# Shaping a nanobody against an anti-sigma factor antagonist

The target was a bacterial anti-sigma factor antagonist, a type of protein that helps regulate transcription. The binder was a 114-residue nanobody. All structures and binding outcomes here were predicted computationally, and none was measured experimentally.

Target sequence: MAFNIESEIINNAAKLTLIGELDGGTAPLFKEKIEEVAQAEISKLVLMMDQLEYMSSAGLRILVFAKQKMGSGVEIFLVGTQEMVNDTIEQTGLHHSFHLVESYDFHS

Starting nanobody: QVQLQESGGGLVQAGGSLRLSCAASGSLADADLLGWYRQAPGKQREFVAISVDGITLYAGSVKGRFTISRDNAKNTVYLQMNSLEPEDTAVYYCNVINERGNYWGQGTQVTVSA

The predicted pose of the binder on its target:
Amino acid sequence: MAFNIESEIINNAAKLTLIGELDGGTAPLFKEKIEEVAQAEISKLVLMMDQLEYMSSAGLRILVFAKQKMGSGVEIFLVGTQEMVNDTIEQTGLHHSFHLVESYDFHS
Amino acid sequence: QVQLQESGGGLVQAGGSLRLSCAASGSLADADLLGWYRQAPGKQREFVAISVDGITLYAGSVKGRFTISRDNAKNTVYLQMNSLEPEDTAVYYCNVINERGNYWGQGTQVTVSA
């Protein structure tokens, strides 16, 4: 599965849509998007992950990067994680550091 | 495959310090994540500290008191624990994740007395 990531700023949230498979070869694209949206004045980073079918430990590496890059003033949401991706996150305990949710309302 | 062995745990009075070590039998060069986790009796294993590409992340309850580090020449990960509190009492586990798997040590007991 080819990896694709798109970004959009909606109010005070950066919406990143992750599609396909995230591994060591594609993790740099994810990191680059994190760096790009980190320049905006946002209070929320929202990762739409319902179309992300696979995430290796390289993807976990970038989630940790995002947490530090955004700082304590930005809440990070992981939306719609599929079972295999969710298991990867939970094995590390990182699910306690993020808001894992099934949906996110950008207009409330 | 990576085998991990923790050491440096023990009994310490509140306010004291301990340094935990985690010796790896395999290379840490290709590790995506290096971490320390802990489990108190009757509780779930919880994140303590993670090191990724020179970036460190700490649980809020230990931030400012604990420091994760590594020595590549010794193939070892460390956790320096300062200003220990009774609530830090737990079994501490070293964790390494790379493309081949998720590896855990056997744990070392840390007990902080009032």

Numbering runs sequentially along each chain, without an antibody scheme. The site was mostly helical, combining the target's hydrophobic L60, V64, F65 and L94 with its charged R61 and K67 and polar S57, Q68 and T92. The nanobody met it with all three CDR loops and its framework Y37. Each round mutated the reference, the best design up to that point.

## Round 1

The nanobody's L57 lay against target V64 and K67, and its I97 against target T92. With L57→Q/I97→D, the design scored below the reference. No reliable pose emerged. Placing a charge beside T92 may have been costly, but the two mutations could not be separated.

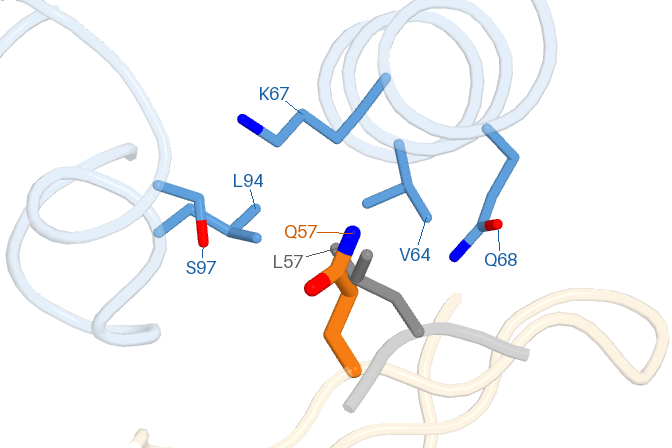
L57→Q near target V64, K67 and L94, with the old side chain gray, the new one orange and target residues blue. Each close-up shows one of several predicted models, with close polar atoms joined by dashes; the text goes by what most predictions agree on, which may be fewer bonds.

## Round 2

D32→G/L57→P replaced the CDR1 aspartate that hydrogen-bonded to target S57 and formed a salt bridge with target R61, along with the leucine beside V64 and K67. Predicted binding was far weaker, and the binder's position was uncertain. Glycine cannot make those side-chain bonds, and proline may have distorted CDR2.

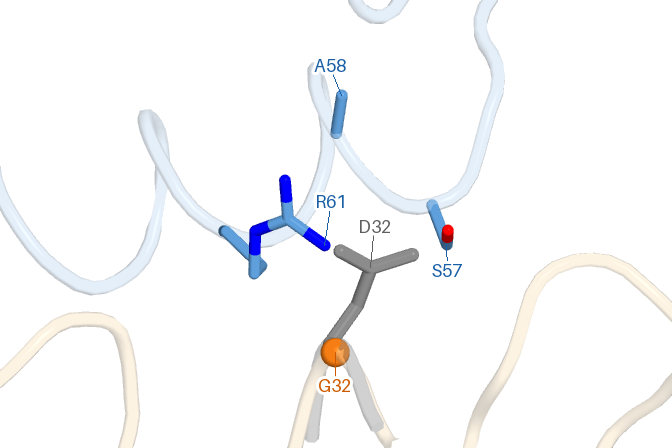
D32→G beside target S57, A58 and R61.

## Round 3

Nanobody D53 also formed a salt bridge with target R61, while E99 only grazed target S57. D53→K/E99→D gave a poorer predicted binder with no dependable pose. Repulsion between the lysine and R61 was a plausible cause, though the shorter acid at 99 could have contributed.

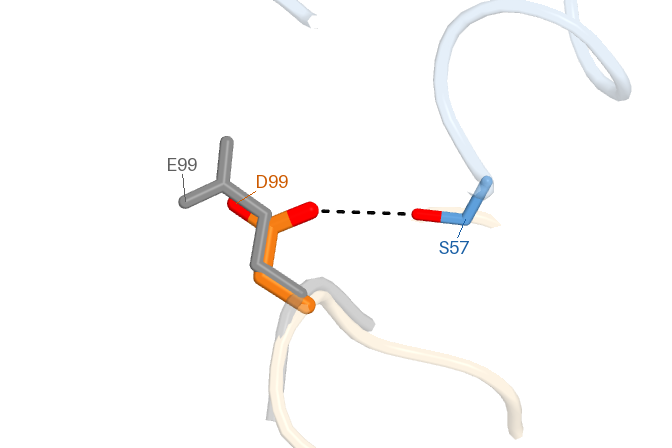
E99→D next to target S57.

## Round 4

V52→W enlarged a CDR2 valine nestled against target R61 and V64. The mutation was predicted to be harmful. The complex could not be modelled with confidence, perhaps because the indole ring was too large for a space that suited valine.

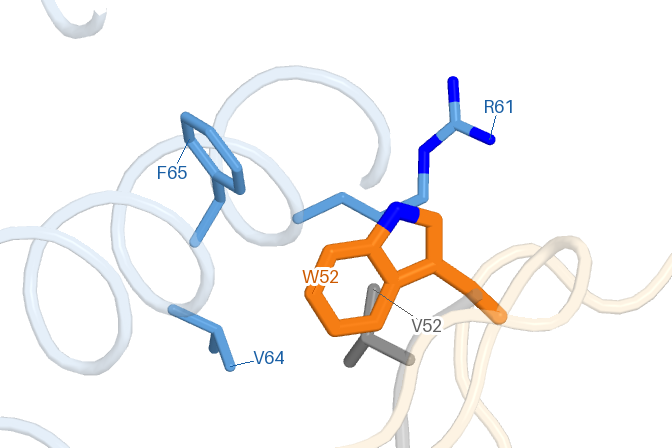
V52→W among target R61, V64 and F65.

## Round 5

D32→E/N102→S lengthened the acid bonded to target S57 and R61 and shortened an asparagine that brushed target Q91. The pair scored below the reference and left the pose unresolved. Since the charge was preserved, side-chain length at 32 may have mattered, although N102→S remained a possible cause.

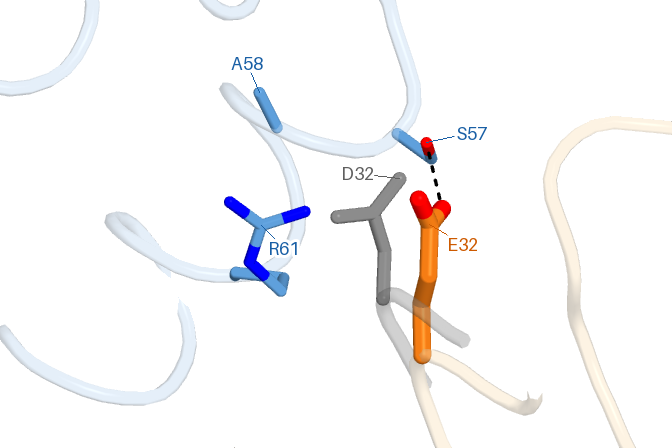
D32→E beside target S57, A58 and R61.

## Round 6

I55→F put an aromatic ring where the nanobody's isoleucine met target F65 and Q68. It was predicted to be harmless but no help, and the reference stayed. Phenylalanine touched the same two residues, and nanobody L33 gained contact with target R61. Position 55 apparently had room for extra bulk without rewarding it.

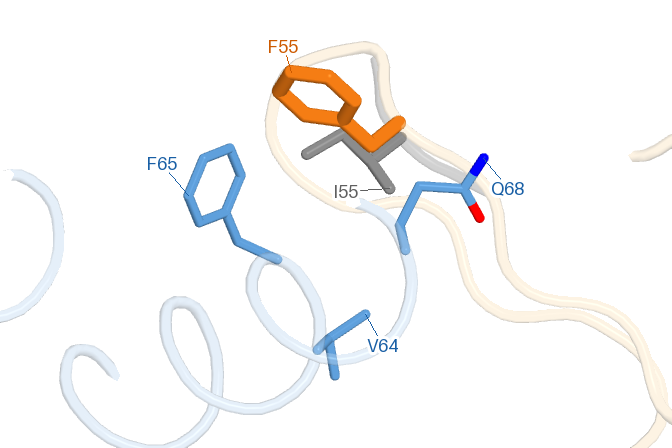
I55→F facing target V64, F65 and Q68.

## Round 7

D32→G/I55→V removed the side chain bonded to target S57 and R61 and trimmed the one against F65 and Q68. The design scored far below the reference, without a trustworthy pose. Sharing D32→G with round 2 cast suspicion on the glycine, though neither round isolated it.

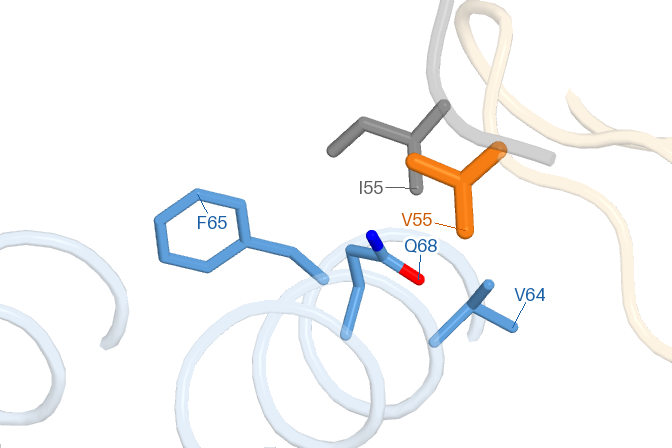
I55→V facing target V64, F65 and Q68.

## Round 8

A31→E/I55→N changed a CDR1 alanine with no steady target contact and the isoleucine against target F65 and Q68. The result was a better predicted binder and became the reference.

Nanobody E31 and L33 now lay against target R61, while D32 lost its contacts with S57 and R61, so those were dispensable in this design. N55 kept both of the isoleucine's partners. Glutamate may have complemented the arginine's charge, and asparagine may have suited the polar Q68, but neither could be credited alone.

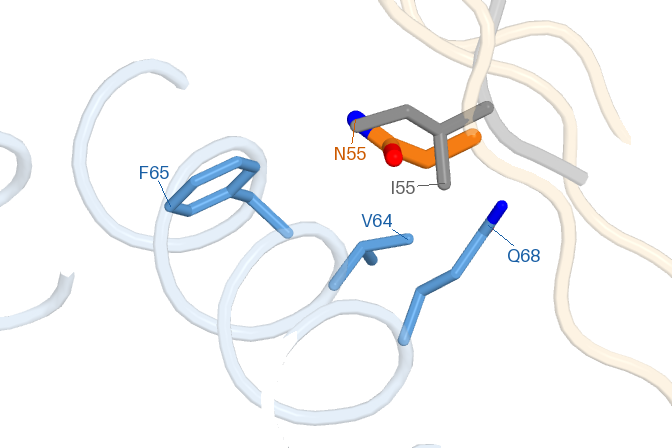
I55→N facing target V64, F65 and Q68.

## Round 9

D53→Q/T56→P altered the nanobody's salt-bridge partner for target R61 and a threonine whose backbone hydrogen-bonded to target Q68. The pair was predicted to diminish binding sharply, and no convincing pose was found. Glutamine lacks the charge for a salt bridge, and proline may have strained the loop.

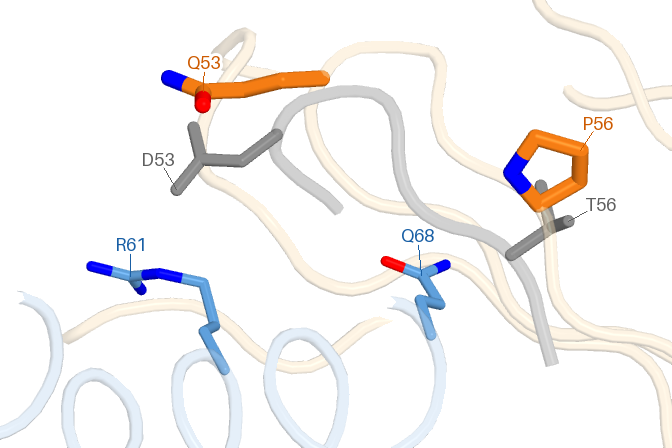
D53→Q/T56→P with target R61 and Q68.

## Round 10

Nanobody N55 rested on target F65 and Q68, next to the backbone bond from T56 to Q68. After N55→E/T56→H, predicted binding was weaker. E55 touched only Q68, and H56 scarcely reached it. Losing both the F65 contact and the backbone bond probably loosened this edge of the interface.

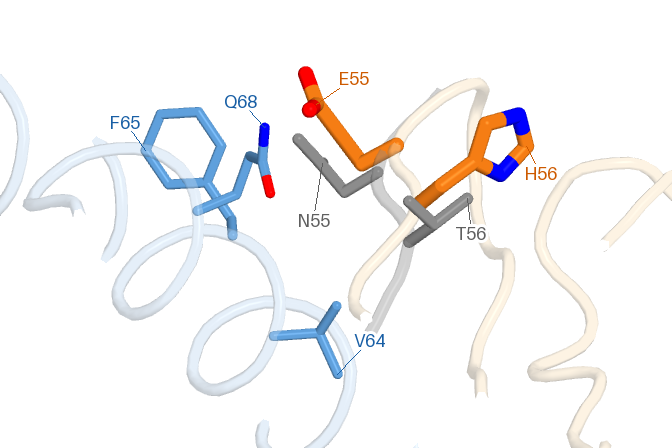
N55→E/T56→H near target V64, F65 and Q68.

## Round 11

L57→E replaced a nanobody leucine that by now contacted only target K67. The mutation was predicted to be helpful and was carried forward.

E57 kept K67, reached target L94 and S97, and hydrogen-bonded to S97. Elsewhere, nanobody D53 settled against R61 and N55 against V64, while L33 lost R61. Glutamate probably suited this spot because its carbon stem could pack while its tip accepted a hydrogen bond. The nearby lysine may have favored the charge, although no salt bridge appeared.

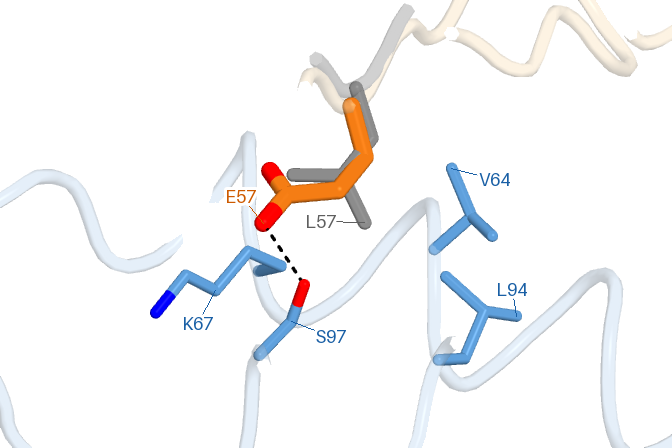
L57→E among target V64, K67, L94 and S97.

## Round 12

E31→D/N55→V shortened the acid against target R61 and replaced an asparagine that now touched target V64, F65 and Q68 and hydrogen-bonded to Q68. This was a much poorer predicted binder, with an uncertain pose. Valine cannot form that hydrogen bond, and aspartate has less reach, so both may have contributed.

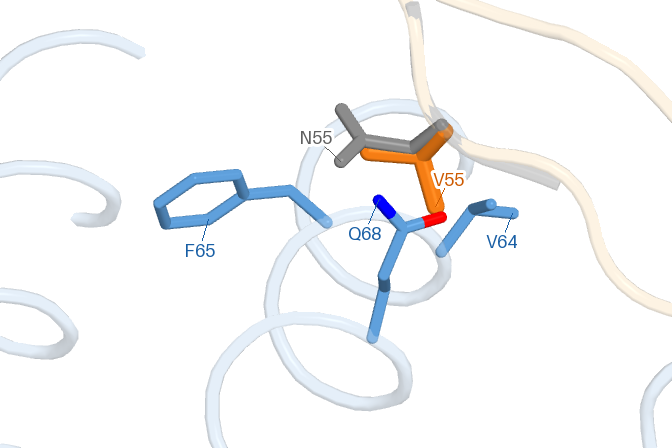
N55→V near target V64, F65 and Q68, with the variant overlaid on the reference's pose.

## Round 13

Nanobody I50 contacted target L94, and V52 contacted target R61 and V64. I50→L/V52→T scored far below the reference and yielded no reliable pose. Leucine branches differently from isoleucine, and threonine swaps a methyl for a hydroxyl. Either could have upset a close hydrophobic fit.

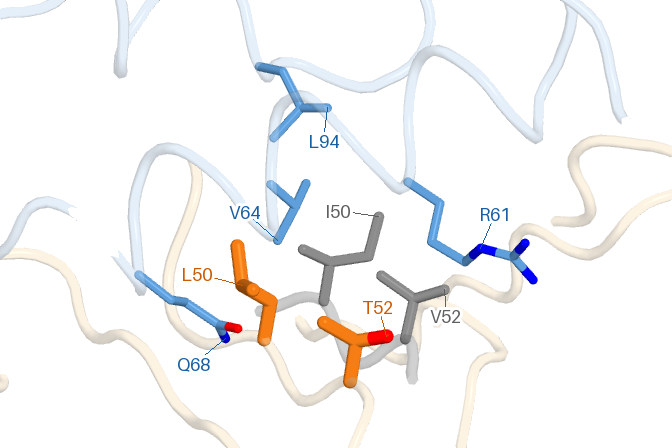
I50→L/V52→T with target R61, V64, Q68 and L94.

## Round 14

D53→E/N55→Q added one methylene each to the nanobody's partners for target R61 and Q68. Predicted binding was much weaker, and the binder could not be placed with confidence. The functional groups were unchanged, suggesting that at least one position needed the shorter reach.

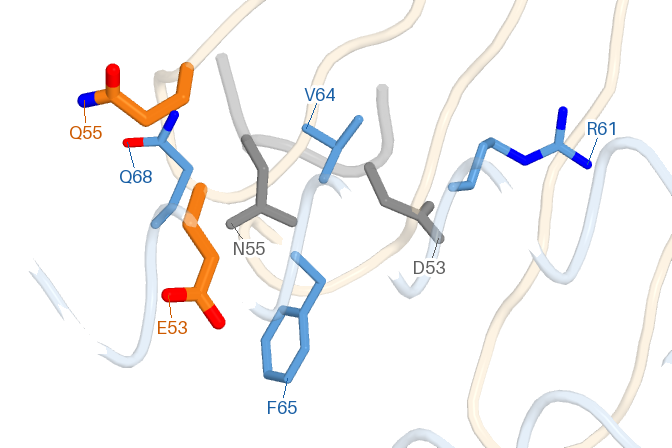
D53→E/N55→Q with target R61, V64, F65 and Q68.

## Round 15

E31→D alone shortened the CDR1 glutamate lying against target R61. It was predicted to diminish binding. D31 still touched R61 and nanobody L33 regained it, but D53 no longer packed against it. Glutamate's length seemed to arrange this cluster better. The loss was smaller than in round 12, implicating N55→V there too.

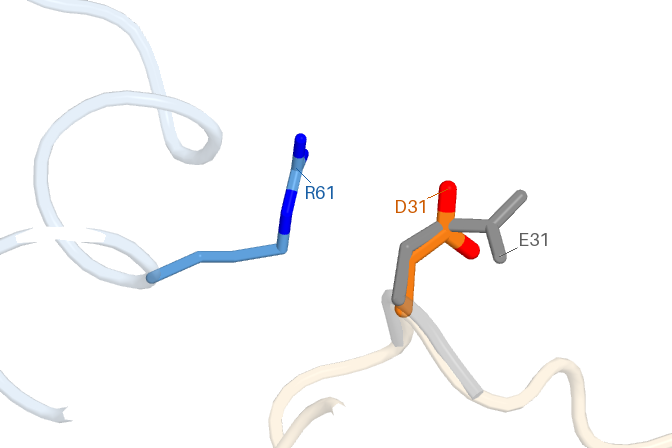
E31→D beside target R61.

## Round 16

A29→S/I97→Y changed a CDR1 alanine with no steady target contact and a CDR3 isoleucine that now only skimmed target S57 and T92. Predicted binding was far stronger, and the design became the reference.

Y97 spread across target S57, L60, Q91 and T92 and hydrogen-bonded to Q91. Nanobody E99 gained hydrogen bonds to target S56 and S57, while S29 stayed out of steady contact. The tyrosine likely filled underused space with its ring while offering a polar tip, though an indirect effect of S29 could not be excluded.

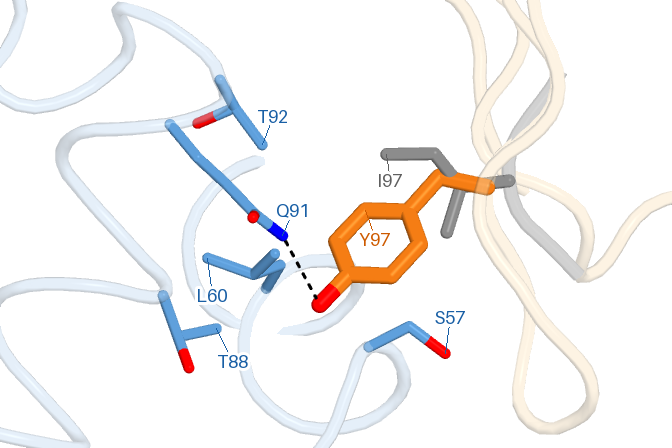
I97→Y among target S57, L60, T88, Q91 and T92.

## Round 17

Nanobody T56 made its backbone bond to target Q68, and E99 hydrogen-bonded to target S56, S57 and the A58 backbone. T56→P/E99→D scored far below the reference.

P56 kept the backbone bond and D99 kept both serines, but the A58 bond disappeared. Nanobody N55 lost V64 and its hydrogen bond to Q68, and D53 stopped packing against R61. Aspartate was probably too short to reach A58, while proline may have shifted CDR2.

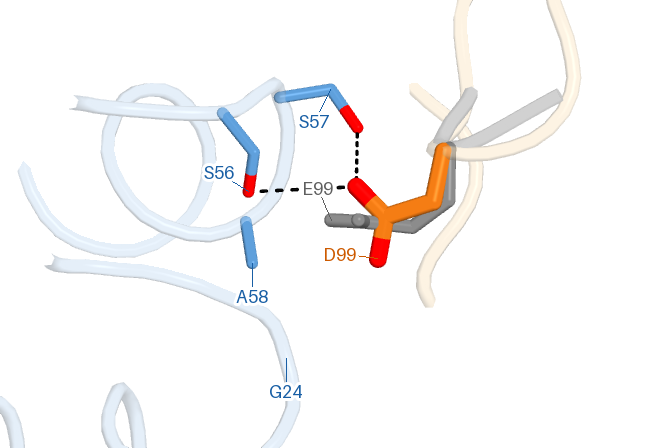
E99→D with target G24, S56, S57 and A58.

## What the target wants

The best design came from round 16. It carried A29→S/A31→E/I55→N/L57→E/I97→Y, scored far above the start and had a confidently predicted interface.

Final nanobody: QVQLQESGGGLVQAGGSLRLSCAASGSLSDEDLLGWYRQAPGKQREFVAISVDGNTEYAGSVKGRFTISRDNAKNTVYLQMNSLEPEDTAVYYCNVYNERGNYWGQGTQVTVSA

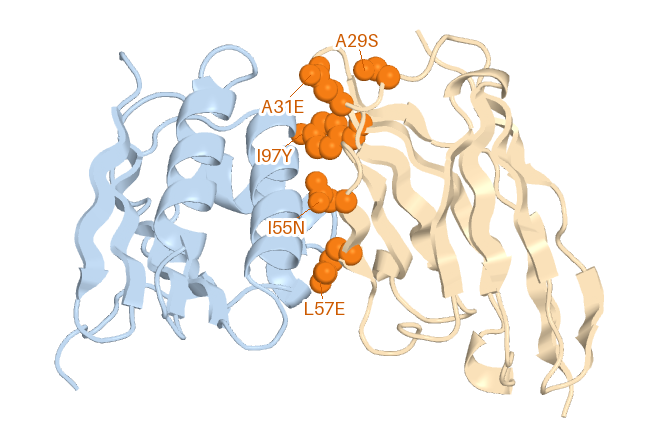
The final complex, with the target pale blue, the nanobody pale orange and the mutated side chains as orange spheres.

The predictions favored a snug hydrophobic center, with nanobody L33 on target L60, V52 on V64 and I50 on L94. Framework Y37 and F47 met target T92 and G93. At nanobody position 97, the favored design had a large aromatic with a polar tip, spanning target L60 to Q91.

Around that center, they favored polar side chains of particular lengths: nanobody E31 and D53 beside target R61, N55 and the T56 backbone at Q68, E57 toward target K67 and S97, and E99 at target S56 to A58.

They argued against tryptophan at nanobody position 52 and aspartate at 31, both tested alone. Evidence from paired mutations also discouraged proline in CDR2, glycine at 32, valine at 55, aspartate at 97 or 99, and replacing D53. Even conservative swaps often weakened predicted binding, so reach and shape deserved as much attention as charge.